# Mutating a minibinder against a bacterial sulfur carrier

A lone phenylalanine, on a loop near the N terminus, stood out on the target, the sulfur carrier subunit of bacterial molybdopterin synthase. All structures and binding effects described here came from computation rather than measurement.

Target sequence: MKLNVLLFGVTKEIIGESPQQIEIQGETVKDLRDHLLNNYSKLSGLNSLMIAVNNEYAENDLQLKESDEIALIPPVSGG

Starting binder: SNAALRAAFQLVDAAKRHPDEYGFEFNEAAFDRFLRENGIDFIYKGATEDERDLMRLFHGIAVNIVKKLKAQ

Predicted starting complex, target first:
């Protein structure tokens, strides 16, 4: 499925410009997270990577639609 | 940068702690009022477009939290 993903802060430095179109083989937030970590290993160096879907924090088992607004939220350092 | 991101987390934290004090609506006037009431409108005005987009995202998250809390 093809997802439109908003990137902020360090995730732009690791992945690219925002928004980014990302194609995954699965349908869940976990599938997206796994795809990102497999393709962008520098993401594993972050203390946390939060995923928001349609303005809500999303758990790994959430089913995704291609119409969803997805955002990667970097960790707050120092804060 | 970090100031905008910390302000964005403060928006969500304020919504969780005081949901009855915020009449969250999905529109620009409600967002602008929320920024002023929390003393972060200066950070928003001085932020980059990416940082403003992040603060708008967190405003949406805060609104959804309040809606869920009030629906219970």
């Amino acid at each position: 499925m093809k997802l439109n993903v908003l990137l902020f802060g360090v995730t732009k430095e690791i992945i690219g410009e925002s928004p980014q179109q990302i194609e995954i083989q699965g349908e869940t937030v976990k599938d997206l997270r796994d795809h990102l970590l497999n393709n962008y290993s520098k993401l594993s160096g972050l203390n946390s990577l939060m995923i928001a879907v349609n303005n809500e924090y999303a758990e790994n088992d959430l089913q995704l639609k291609e119409s969803d607004e997805i955002a990667l939220i970097p960790p707050v350092s120092g804060g | 940068s970090n100031a905008a991101l910390r302000a964005a987390f403060q928006l969500v934290d304020a919504a969780k702690r005081h949901p009855d004090e915020y009449g969250f609506e999905f529109n620009e006037a409600a967002f602008d009022r929320f920024l002023r009431e929390n003393g972060i409108d200066f950070i928003y005005k001085g932020a980059t477009e990416d940082e403003r987009d992040l603060m708008r995202l967190f405003h949406g998250i805060a609104v959804n939290i309040v809606k869920k809390l009030k629906a219970q």

This 72-residue minibinder, which had no reliably predicted bound pose, was the first incumbent. Each design was made from the incumbent of the moment and compared with it.

## 1. L54Y

Swapping in L54Y gave a weaker predicted binder. Neither leucine nor tyrosine at this helix 3 position yielded a trustworthy pose, so contacts could not explain the decline. Leu54 stayed.

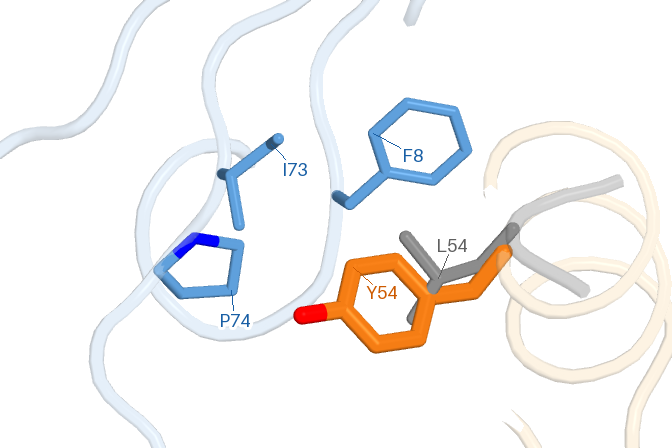
L54Y, with the old side chain in gray, the new one in orange, and target Phe8, Ile73 and Pro74 in blue. Each close-up shows one of several predicted models, with close polar atoms joined by dashes; the text goes by what most predictions agree on, which may be fewer bonds.

## 2. F58Y

With F58Y, the binder was expected to bind more avidly. A defined pose emerged, in which Tyr58 on binder helix 3 lay against target Tyr57 and Ile73 and hydrogen-bonded to the former. The added hydroxyl may have helped settle the helix. This design became the incumbent.

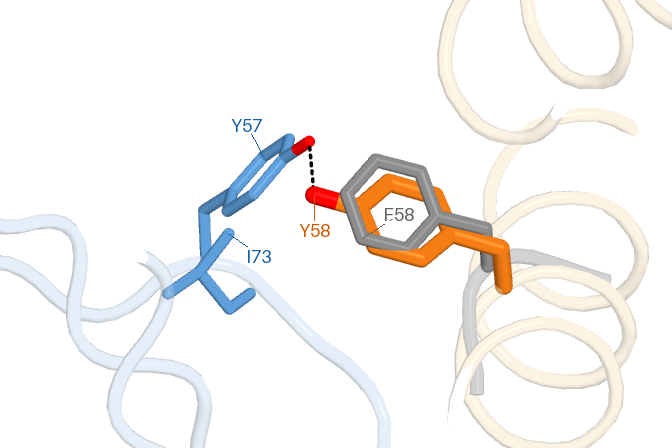
F58Y beside target Tyr57 and Ile73.

## 3. F9Y/Y58F

For F9Y/Y58F, predicted binding improved. On binder helix 1, Phe9 had touched only target Val76, whereas Tyr9 also reached Ile73 and hydrogen-bonded to the Pro74 backbone. The restored Phe58 kept target Ile73 but gave up Tyr57, and binder Asn2 gained a hydrogen bond to the target's Val76 backbone. A hydroxyl was perhaps more useful at position 9 than at 58. Both mutations were carried forward.

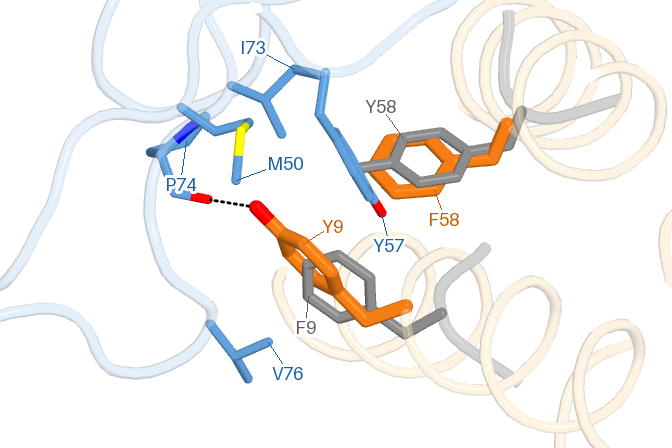
F9Y/Y58F among target Met50, Tyr57, Ile73, Pro74 and Val76.

## 4. V12P/L57H

The V12P/L57H change badly hurt predicted binding, left no dependable pose and was dropped. Binder Leu57 on helix 3 had nestled against target Phe8, Ala71 and Ile73, while binder Val12 only grazed target Tyr57. Polar histidine probably suited the greasy patch poorly, but proline could also have disrupted helix 1.

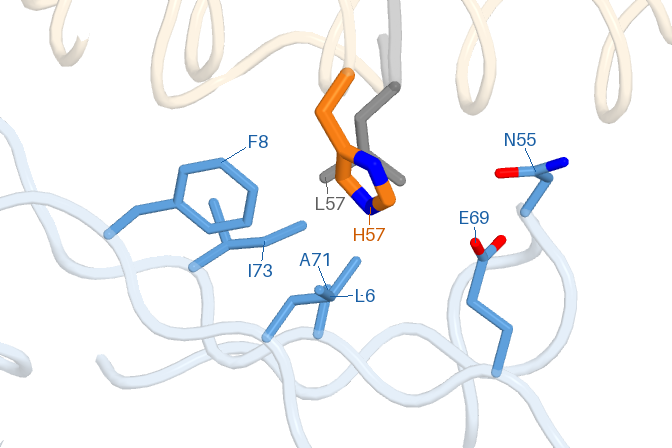
L57H with nearby target residues, including Phe8, Ala71 and Ile73.

## 5. D50N/N64H

Introducing D50N/N64H made a far weaker predicted binder, with no settled pose. On binder helix 3, Asp50 had formed a salt bridge with target Lys12, and Asn64 a hydrogen bond to the backbone of target Asn55. Removing the charge, replacing the amide with a ring, or both could have been responsible. The incumbent stood.

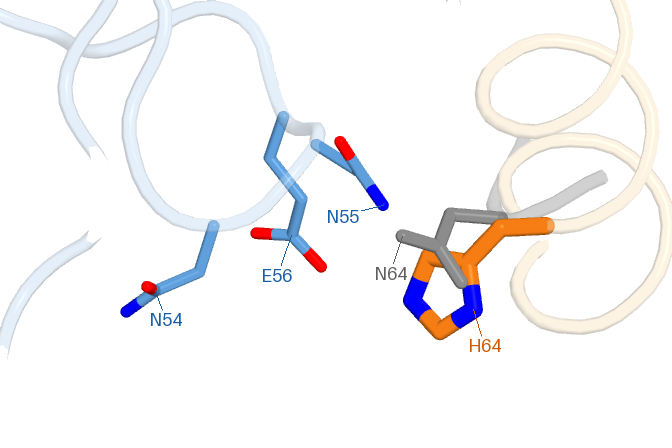
N64H laid onto the earlier design's pose, near target Asn54, Asn55 and Glu56.

## 6. F31L/D50E/F58H

With F31L/D50E/F58H, the binder was predicted to bind less avidly, despite added contacts. Its Glu50 kept the bridge to target Lys12 and also reached Phe8 and the Gly9 backbone. Binder His58 met target Ile73 as phenylalanine had, binder Leu57 lost target Ala71, and position 31 on helix 2 stayed off the interface. A polar ring against isoleucine was a plausible cost, though not tested alone. Nothing was kept.

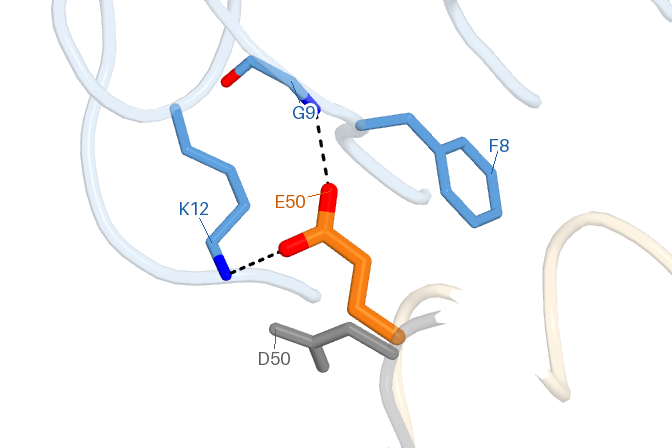
D50E beside target Phe8, Gly9 and Lys12.

## 7. A29D/D53Q

In the case of A29D/D53Q, modelled binding improved. On binder helix 3, Asp53 had only brushed target Phe8, but Gln53 rested against it. A longer, uncharged side chain plausibly made a better neighbour for the ring. Position 29 on helix 2 had no lasting contact, though an indirect effect remained possible. Both mutations entered the incumbent.

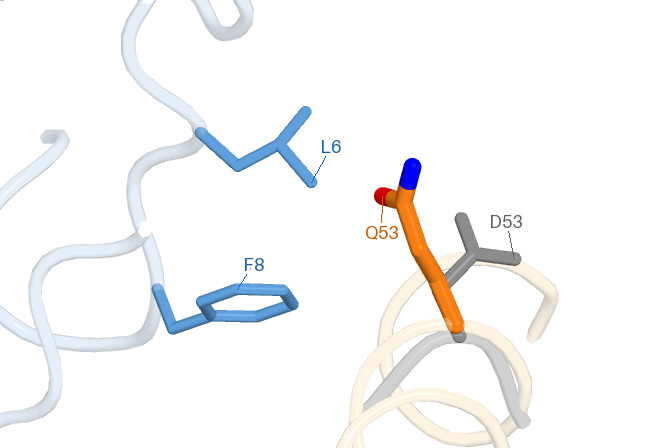
D53Q beside target Leu6 and Phe8.

## 8. R6F/D50I/F58V

The R6F/D50I/F58V change sharply reduced computed binding and left the pose uncertain. Binder Arg6 on helix 1 had leaned on target Val76, Asp50 had paired with target Lys12, and Phe58 had covered target Ile73. Isoleucine cannot form a salt bridge and valine has less reach than phenylalanine, so several losses may have combined. The design was discarded.

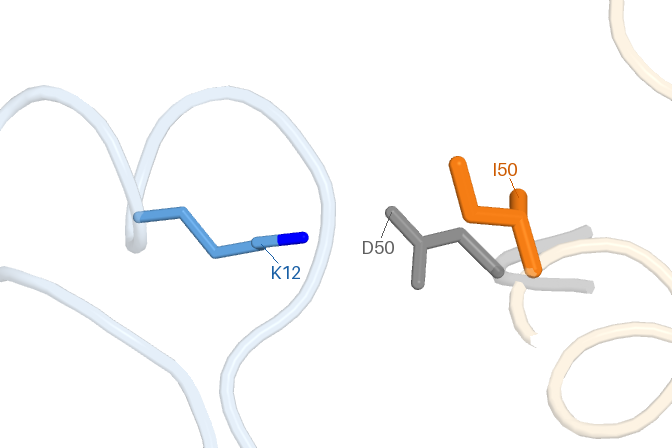
D50I laid onto the earlier design's pose, opposite target Lys12.

## 9. L57Q/G60W

Swapping in L57Q/G60W produced a much weaker predicted binder that could not be placed reliably. Its Leu57 had sat against target Phe8 and Ile73, and its Gly60, a turn along helix 3, had skimmed target Asn55. Glutamine may have weakened the hydrophobic contact, or tryptophan crowded the interface. Neither was retained.

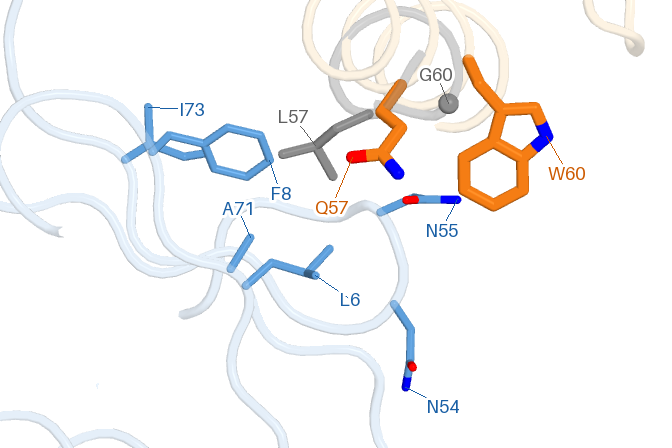
L57Q/G60W laid onto the earlier design's pose, near target Phe8, Asn55 and Ile73.

## 10. Y9I/Q53L/N64H

With Y9I/Q53L/N64H, the binder was expected to bind far less avidly, and no clear pose survived. Binder Tyr9 had contacted target Met50, Ile73 and Val76, and Gln53 had met target Phe8. Binder Asn64 had bonded to the target's Asn55 backbone while touching Glu56. N64H had now appeared in two large declines, but never alone. The incumbent held.

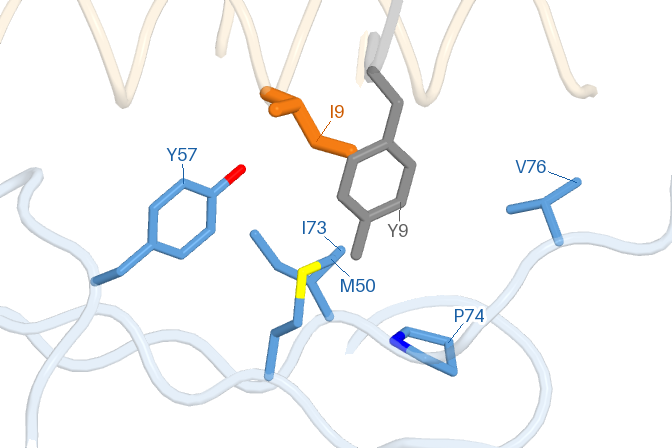
Y9I among target Met50, Tyr57, Ile73, Pro74 and Val76.

## 11. L5F/D13K/A15V

As for L5F/D13K/A15V, all on helix 1, predicted binding suffered greatly. Binder Leu5 had lain on target Pro74 and Val76, but Phe5 met target Phe8 and Gly9 instead, and binder Tyr9 lost target Ile73. Positions 13 and 15 made no persistent contact before or after. The larger ring may have shifted the helix, and the design was set aside.

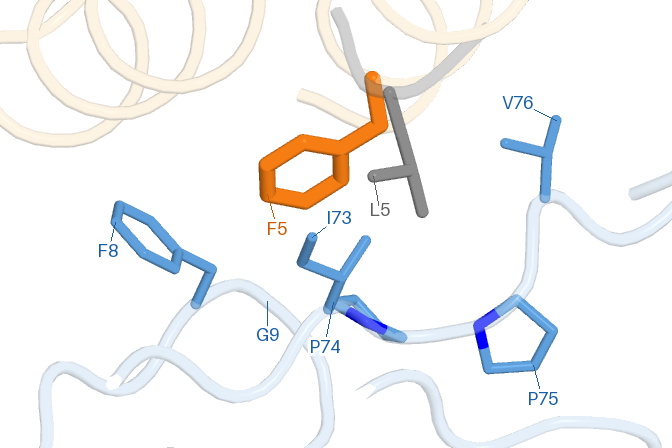
L5F with target Phe8, Gly9 and the stretch from Ile73 to Val76.

## 12. Q53D/N64Q

The Q53D/N64Q change severely hurt modelled binding and was rejected. No credible pose remained to preserve the contacts with target Phe8, Asn55 and Glu56. Because earlier incumbents had docked with Asp53, suspicion fell more on binder Gln64, whose extra methylene might have misaligned the hydrogen bond to the target backbone.

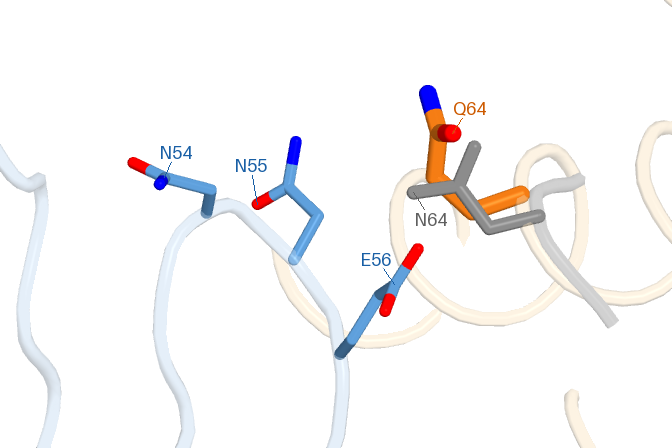
N64Q beside target Asn54, Asn55 and Glu56.

## 13. L54V/I61A

Putting in L54V/I61A left a far weaker predicted binder with an unresolved pose. On binder helix 3, Leu54 had pressed against target Phe8, and Ile61 against target Asn55 and Tyr57. The smaller replacements probably left gaps in that packing. Both original residues stayed.

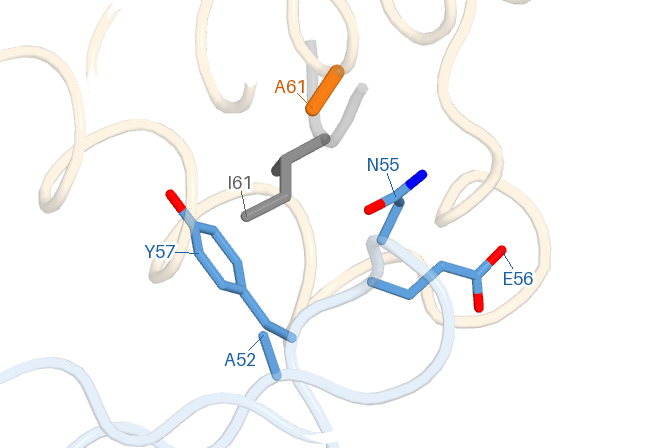
I61A laid onto the earlier design's pose, near target Ala52, Asn55, Glu56 and Tyr57.

## 14. L5M/R6D/I65Y

With L5M/R6D/I65Y, the binder was computed to bind much less avidly. Its Met5 kept target Pro74 but lost Val76, and its Asp6 only grazed target Val76 and Ser77, where arginine had rested on the valine. Binder Tyr65 on helix 3 lost isoleucine's faint contact with target Tyr57. A looser hold on target Val76 was a likely contributor. The incumbent remained.

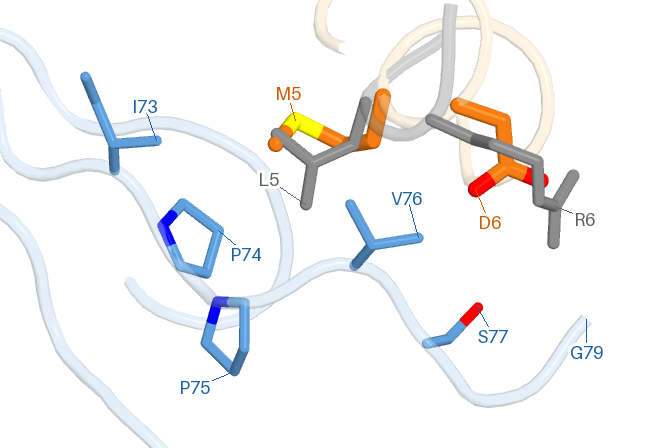
L5M/R6D along the target stretch from Ile73 to Ser77.

## 15. Y22L/I43S/G60K

For Y22L/I43S/G60K, predicted binding improved. Binder Lys60 lay against target Asn55, which glycine had hardly reached, and binder Asn2 gained a hydrogen bond to target Ser77. Loop positions 22 and 43 had no stable contact in either form. Lysine's flexible chain may have filled spare room, although its share was not isolated. All three mutations were kept.

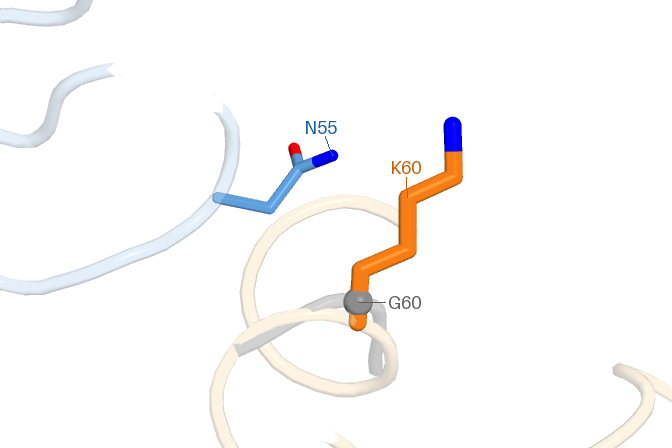
G60K beside target Asn55.

## 16. N27D/D50E

The N27D/D50E change was roughly neutral for predicted binding. Binder Glu50 paired with target Lys12 as aspartate had, and loop position 27 stayed off the interface. The incumbent was unchanged.

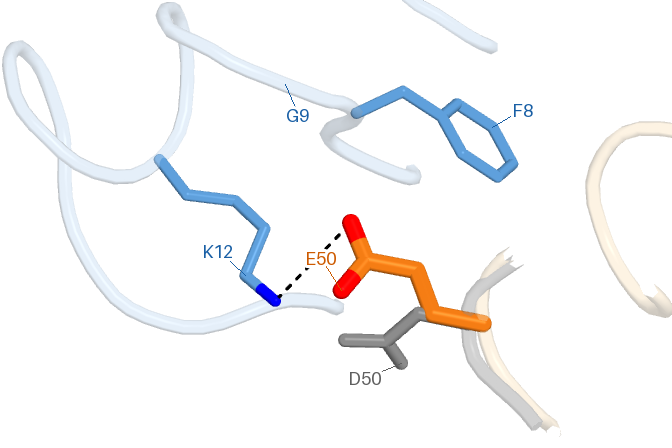
D50E with target Phe8, Gly9 and Lys12.

## 17. D50E

Swapping in D50E alone left modelled binding much like the incumbent's. The salt bridge to target Lys12 persisted, suggesting that charge mattered more here than length. By inference, the decline in design 6 owed more to F31L or F58H. Binder Asp50 stayed.

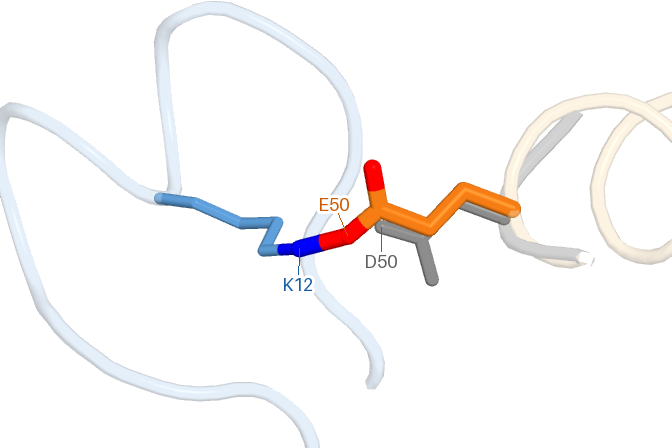
D50E opposite target Lys12.

## 18. N27D

With N27D alone, the binder was expected to bind about as before. Neither residue at this loop position engaged the target consistently, which probably explained the indifference. The mutation was not adopted.

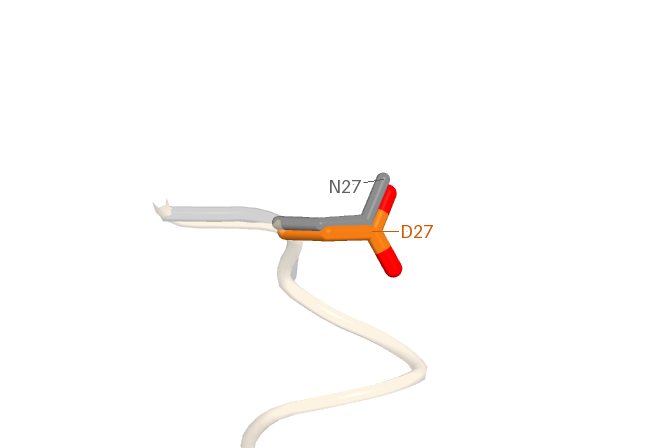
N27D, with no target residue close enough to be drawn.

## The resulting binder

Design 15 was the best overall, with a confidently modelled interface and far better predicted binding than the start. It carried F9Y/Y22L/A29D/I43S/D53Q/G60K, position 58 having returned to phenylalanine.

Final binder: SNAALRAAYQLVDAAKRHPDELGFEFNEDAFDRFLRENGIDFSYKGATEDERQLMRLFHKIAVNIVKKLKAQ

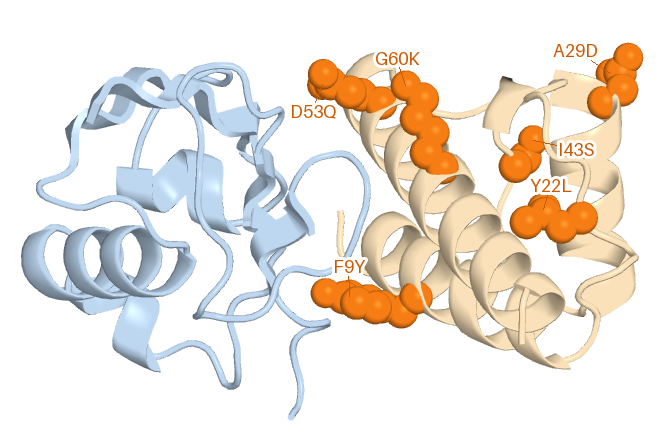
The whole final complex, with the target in pale blue, the binder in pale orange, and side chains that differ from the start as orange spheres.

## What the target wanted

The predictions favored hydrophobic coverage of target Phe8 and Ile73, supplied by binder Leu54, Leu57 and Phe58, with uncharged Gln53 alongside. On helix 1, they favored Leu5, Arg6 and Tyr9 against the target's Pro74 and Val76, with the tyrosine and binder Asn2 adding hydrogen bonds to that loop.

At one end of helix 3, either acid at position 50 suited target Lys12. Toward the other, the preferred design set Lys60 and Ile61 against target Asn55, bonded the short amide of Asn64 to that residue's backbone, and paired Lys68 with target Glu56.

The predictions disfavored tyrosine at binder position 54, along with designs that made 57 or 58 histidine or 57 glutamine, shrank 54, 58 or 61, neutralized 50, replaced Leu5, Arg6 or Asn64, or removed the ring at 9. Most of those warnings came from combined mutations, so they applied less certainly to any single position.